# Sequence changes in a nanobody against a DUF6504 protein

The target was a DUF6504 domain-containing protein from a Chloroflexota bacterium.

Target sequence: MATVRGAPINEPILVTAKEHGYFPKAFVWRGQRHAVQAVEQCWTTARRHWRGRVEQHCFRVRTAEATFVLSQDLTRDAWRIDQVISRKR

Starting nanobody (numbered sequentially along the chain): QVQLVESGGGLVQPGGSLRLSCVDSRSILSRYNVNWYRQAPGKERELVAALLPNGHTMYADSVKGRFTISRDNAKNTVYLQMRDLKPEDTAVYYCNLISPRTGEPTPWGQGTQVTVSS

None of these binders was made or assayed, and all structures and binding effects are predictions.

## 1. Y59I

In the starting nanobody, the initial template, CDR2 Tyr59 lay against target Tyr22 and formed backbone hydrogen bonds with Gly21 and Phe23. Y59I was predicted to impair binding. Isoleucine kept the other contacts but lost the Phe23 bond, perhaps because its β-branched side chain shifted the backbone.

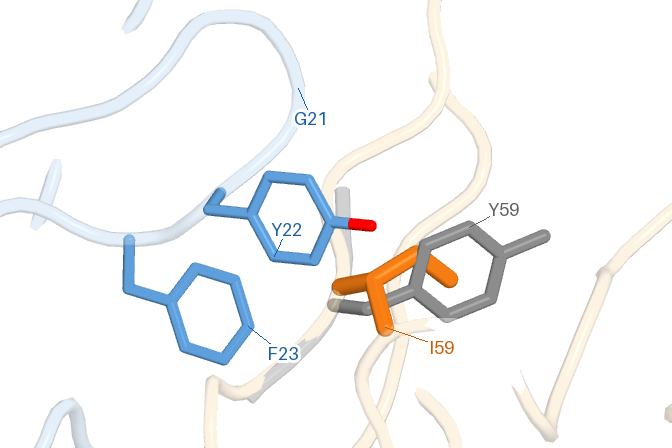
Y59I beside target Gly21, Tyr22 and Phe23, with the old side chain gray, the new one orange and target residues blue. Here and below, any dashes link polar atoms that lie close in one sampled model; only those that persist from model to model count as bonds in the text.

## 2. N35D

N35D altered a CDR1 asparagine that hydrogen-bonded to the backbone of target Cys42. The predicted effect was strongly negative, and the mutant could not be placed reliably. Aspartate lacks the amide NH₂, suggesting that this target strand needed a hydrogen-bond donor or disfavored a nearby charge.

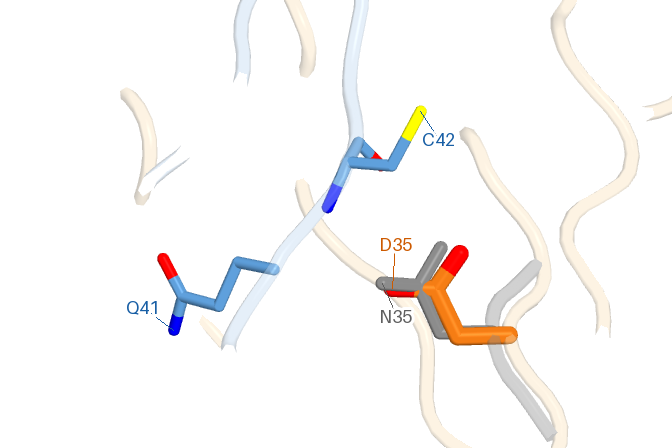
N35D overlaid on the template pose, with target Gln41 and Cys42.

## 3. M58L and P105L

CDR2 Met58 nestled among target Gly21, Tyr22, Phe23 and Phe59, while CDR3 Pro105 grazed target Gln41. M58L with P105L gave a much poorer predicted binder. No dependable complex emerged. Branched leucine may have fitted the aromatic patch less well than flexible methionine, although the changes were not separated.

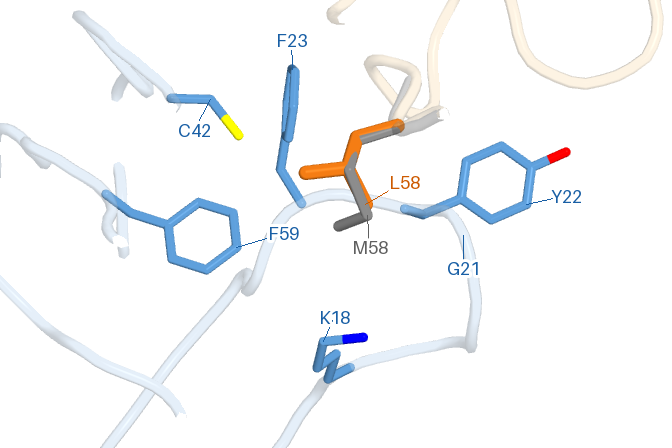
M58L overlaid on the template pose, with target Lys18, Gly21, Tyr22, Phe23, Cys42 and Phe59.

## 4. N33F and Y59H

CDR1 Asn33 contacted target Trp43 and bonded to the Thr44 backbone, and binder Tyr59 adjoined the target's Gly21–Phe23 loop. Together, N33F and Y59H were predicted to be highly damaging. The binding geometry became uncertain, possibly because phenylalanine replaced a compact polar group with a bulky ring, though His59 may also have contributed.

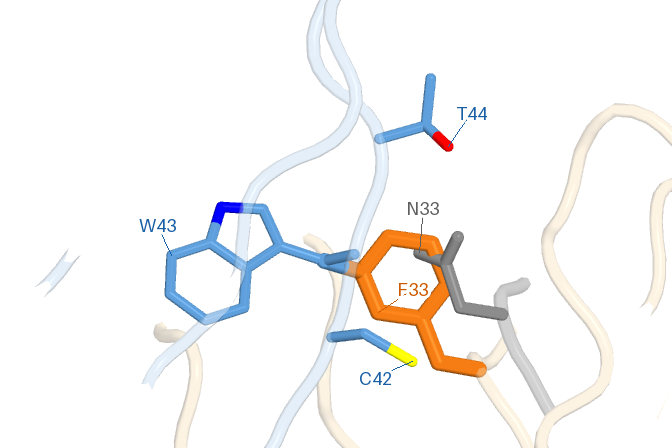
N33F with target Cys42, Trp43 and Thr44.

## 5. A50I and P53Q

In CDR2, Ala50 rested on target Cys42 and Pro53 on target Thr44. The predicted effect of A50I with P53Q was negative. Ile50 additionally reached target Phe23, while Gln53 only brushed Thr44. Despite gains elsewhere, binder Leu47 lost contact with Phe23, and binder Met58 and Tyr59 with target Gly21, suggesting that added bulk displaced neighbors.

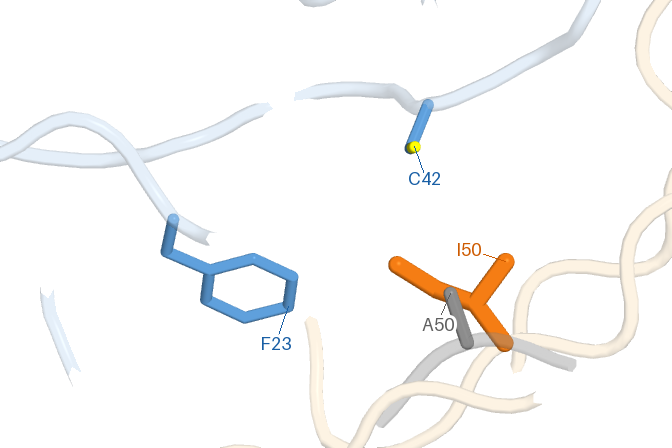
A50I with target Phe23 and Cys42.

## 6. N33V and N35R

N33V and N35R replaced the CDR1 amides that bonded to the target backbone at Thr44 and Cys42. They were predicted to impair binding severely, and no credible arrangement was found. Valine's side chain cannot hydrogen-bond, and arginine was probably too long for this close approach; either could have been responsible.

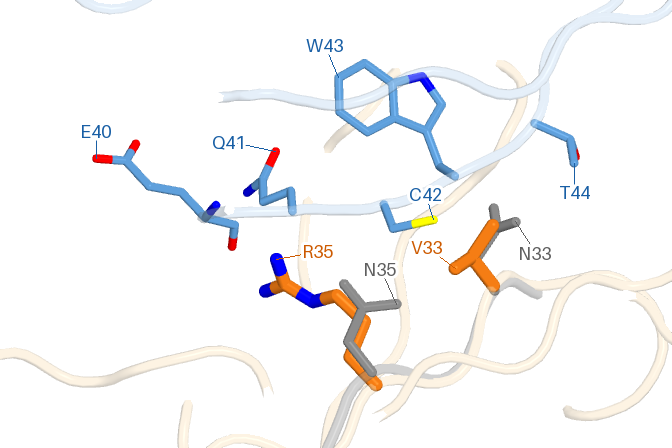
N33V and N35R overlaid on the template pose, with target Glu40 through Thr44.

## 7. N54D

CDR2 Asn54 hydrogen-bonded to target His57. N54D was predicted to improve binding, and this mutant became the template. Asp54 kept the bond, while binder His56 lost its own bond to His57 and binder Ala50 gained contact with target Phe23. A carboxylate was plausibly a stronger acceptor for the histidine than a neutral amide.

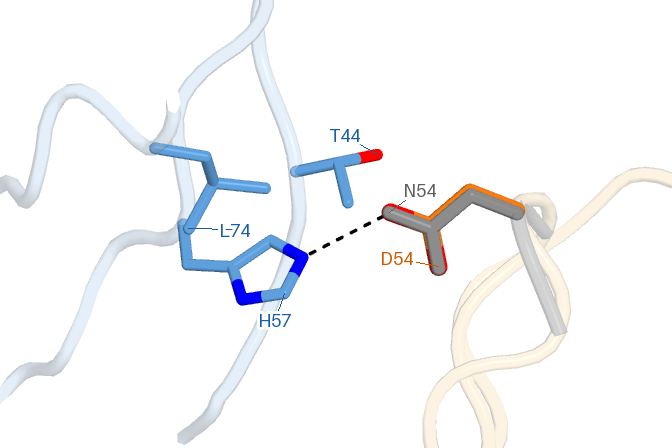
N54D with target Thr44, His57 and Leu74.

## 8. R31I and N33D

In CDR1, Arg31 had no persistent target contact, whereas Asn33 touched target Trp43 and bonded to the backbone and side chain of Thr44. R31I with N33D made a poorer predicted binder. Asp33 retained these interactions and also leaned on Thr44, and binder Gly65 gained a backbone bond to target Tyr22. The contacts did not explain the decline.

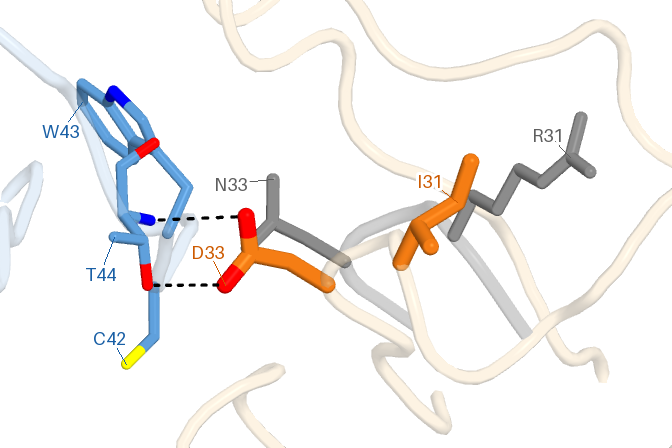
N33D and R31I with target Cys42, Trp43 and Thr44.

## 9. S99D and G103D

In CDR3, Ser99 skimmed target Trp43, and the Gly103 backbone bonded to target Gln41. S99D with G103D was predicted to be very damaging. No reliable pose remained. Losing glycine's flexibility may have distorted the loop, or the added negative charge may have been poorly accommodated.

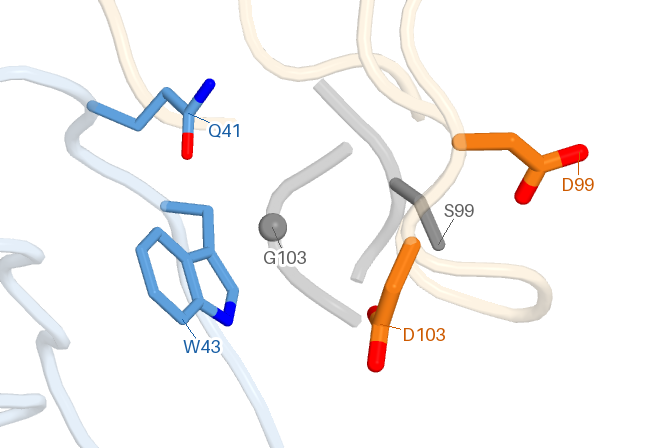
G103D and S99D overlaid on the template pose, with target Gln41 and Trp43.

## 10. L52Q and Y59F

CDR2 Leu52 lay across target Cys42, Trp43, Thr44 and His57, and binder Tyr59 paired with the target's Gly21–Phe23 backbone. L52Q with Y59F was predicted to impair binding. Phe59 preserved the tyrosine's contacts. Gln52 bonded to Thr44 and His57 but gave up packing along the strand, and binder Asp54 lost its His57 bond. The new polar contacts probably failed to repay these losses.

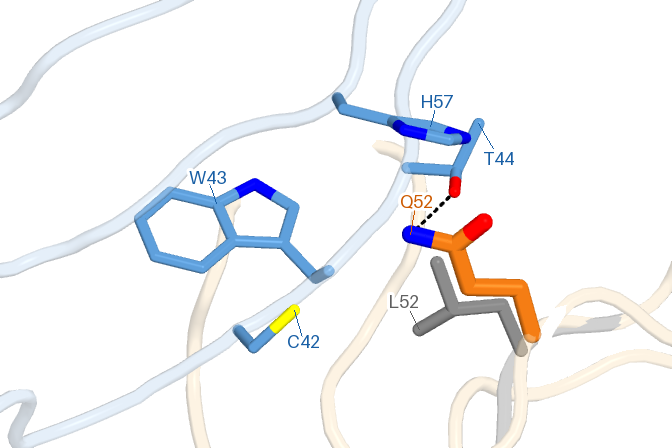
L52Q with target Cys42, Trp43, Thr44 and His57.

## 11. N33D

N33D alone replaced the CDR1 amide facing target Trp43 and Thr44. Its predicted effect was strongly negative, with no trustworthy placement of the binder. Because aspartate resembles asparagine in shape, its charge or missing donor was the likely cause. Why the decline was milder alongside R31I remained unclear.

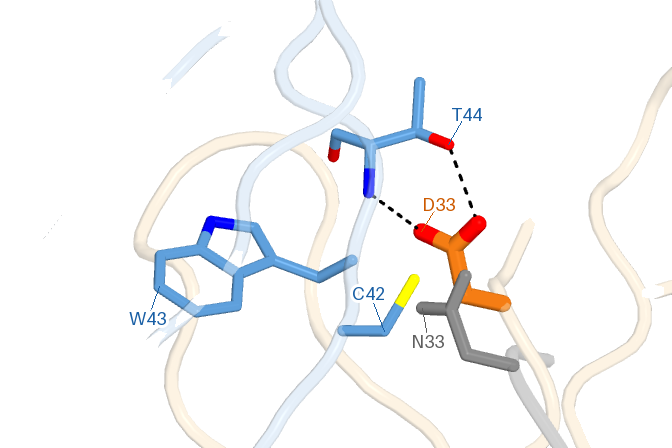
N33D with target Cys42, Trp43 and Thr44.

## 12. A50V

A50V enlarged the CDR2 alanine seated against target Phe23 and Cys42. The mutant was a far poorer predicted binder, and its orientation was unresolved. The space probably suited only a small side chain. Size was not the whole explanation, since the larger isoleucine had retained a pose in a different background.

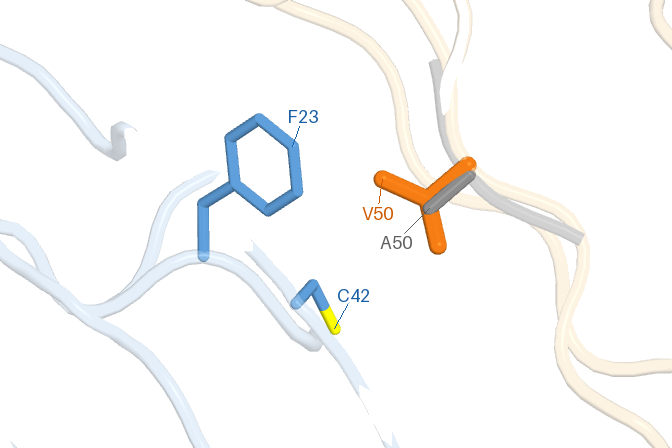
A50V with target Phe23 and Cys42.

## 13. P105S

CDR3 Pro105 made only glancing contact with target Gln41. P105S was predicted to be damaging. Serine touched Gln41 just as lightly, so the contacts offered no explanation; proline's rigid ring may have helped shape the loop.

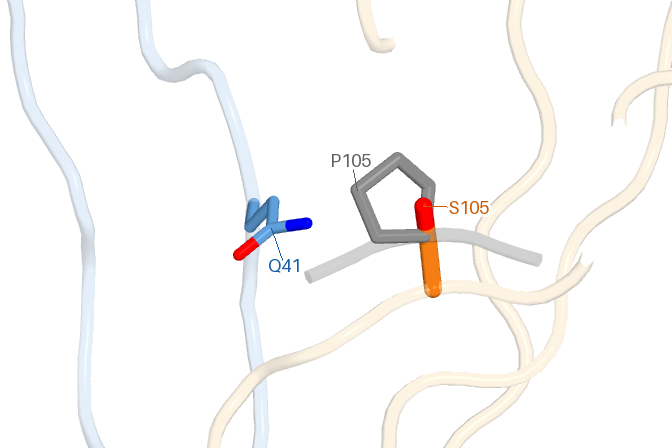
P105S with target Gln41.

## 14. N35L and P100A

CDR1 Asn35 bonded to the target Cys42 backbone, and CDR3 Pro100 brushed target Trp43, Thr44 and Thr45. N35L with P100A was predicted to be tolerated, with about equal binding, and the template was retained. The pose differed, however. Leu35 grazed target Tyr22 and Phe23, while Ala100 met target His20 and formed a backbone bond with Gly21. The tie thus probably reflected another binding mode rather than leucine standing in for the amide.

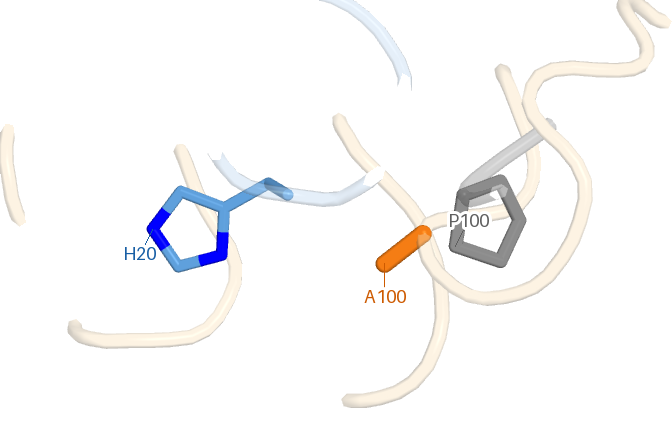
P100A with target His20, the template binder overlaid on the new pose.

## 15. L29V and P53I

CDR1 Leu29 lacked a stable target contact, and CDR2 Pro53 only just reached target Thr44. L29V with P53I was predicted to be advantageous, and both joined N54D in the template. Ile53 settled against target Thr44 and Val54, while binder Asn33 exchanged its bond to the Thr44 backbone for packing on that residue. Added hydrophobic contact was the likeliest benefit, although Val29, still without a steady partner, may have helped indirectly.

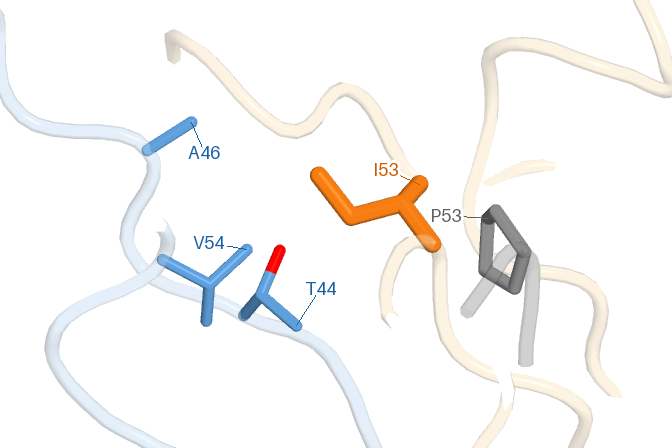
P53I with target Thr44, Ala46 and Val54.

## 16. I53L and P105A

CDR2 Ile53 covered target Thr44 and Val54, while CDR3 Pro105 now had no consistent target contact. For I53L with P105A, the predicted effect was negative. Leu53 lost Val54 and scarcely met Thr44, and Ala105 grazed target Gln41. Isoleucine's branching apparently fitted better, but losing the proline may also have mattered.

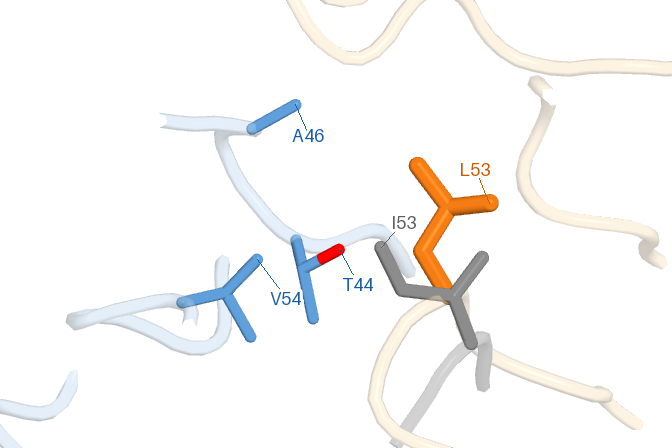
I53L with target Thr44, Ala46 and Val54.

## 17. H56L

CDR2 His56 rested against target His57. H56L was predicted to impair binding greatly. Leu56 still contacted His57, binder Asn33 regained its bond to the target Thr44 backbone, and binder Asp61 lost packing against target Lys25. These small shifts did not account for so large an effect, though histidine's flat, polar ring may have mattered.

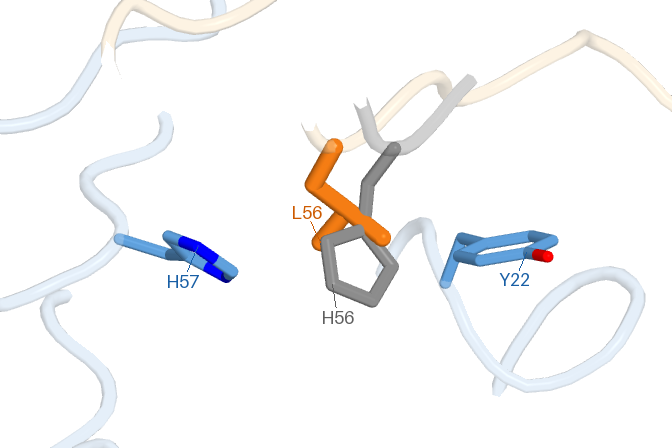
H56L with target Tyr22 and His57.

## Final design and target preferences

Mutant 15, carrying L29V, P53I and N54D, was the best design and a far better predicted binder than the starting nanobody. Its interface was modelled with moderate confidence.

Final sequence: QVQLVESGGGLVQPGGSLRLSCVDSRSIVSRYNVNWYRQAPGKERELVAALLIDGHTMYADSVKGRFTISRDNAKNTVYLQMRDLKPEDTAVYYCNLISPRTGEPTPWGQGTQVTVSS

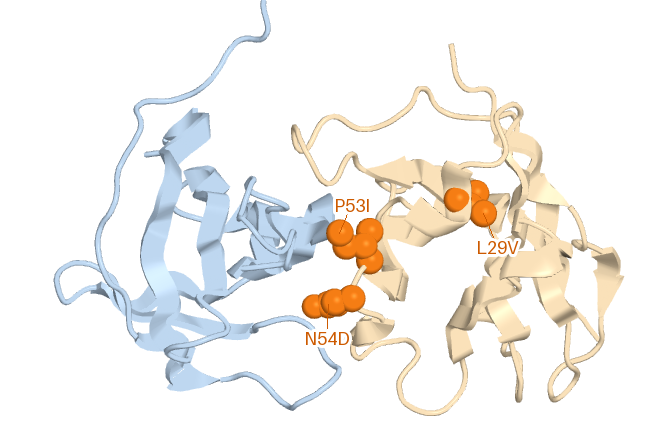
The final complex, with the target pale blue, the binder pale orange and the side chains from L29V, P53I and N54D as orange spheres.

Along the target's Glu40–Thr44 strand, the predictions favored neutral hydrogen-bonding partners, namely asparagine at binder positions 33 and 35. Beside them, they favored closely fitted nonpolar CDR2 residues: small Ala50 on target Phe23 and Cys42, Leu52 across the strand, Ile53 on target Thr44 and Val54, and flexible Met58 against target Phe23 and Phe59. Support for the last three came only from paired changes. Target His57 was best served by binder Asp54 and His56, and the target's Gly21–Phe23 loop by backbone pairing with binder Tyr59.

The framework also contributed, although it was never varied. Tyr37 bonded to the target Glu40 backbone, Leu47 lay against the strand, and Glu44, Asp61 and Lys64 formed salt bridges with target Arg62, Lys25 and Glu19, respectively. In CDR3, Ile98 and Gly103 met target Gln41.

The predictions argued against aspartate at binder positions 33 or 35, or at 99 and 103 together, as well as β-branched residues at 50 or 59, leucine at 56 and replacement of Pro105. Added negative charge was favored only at position 54, where it had a histidine partner.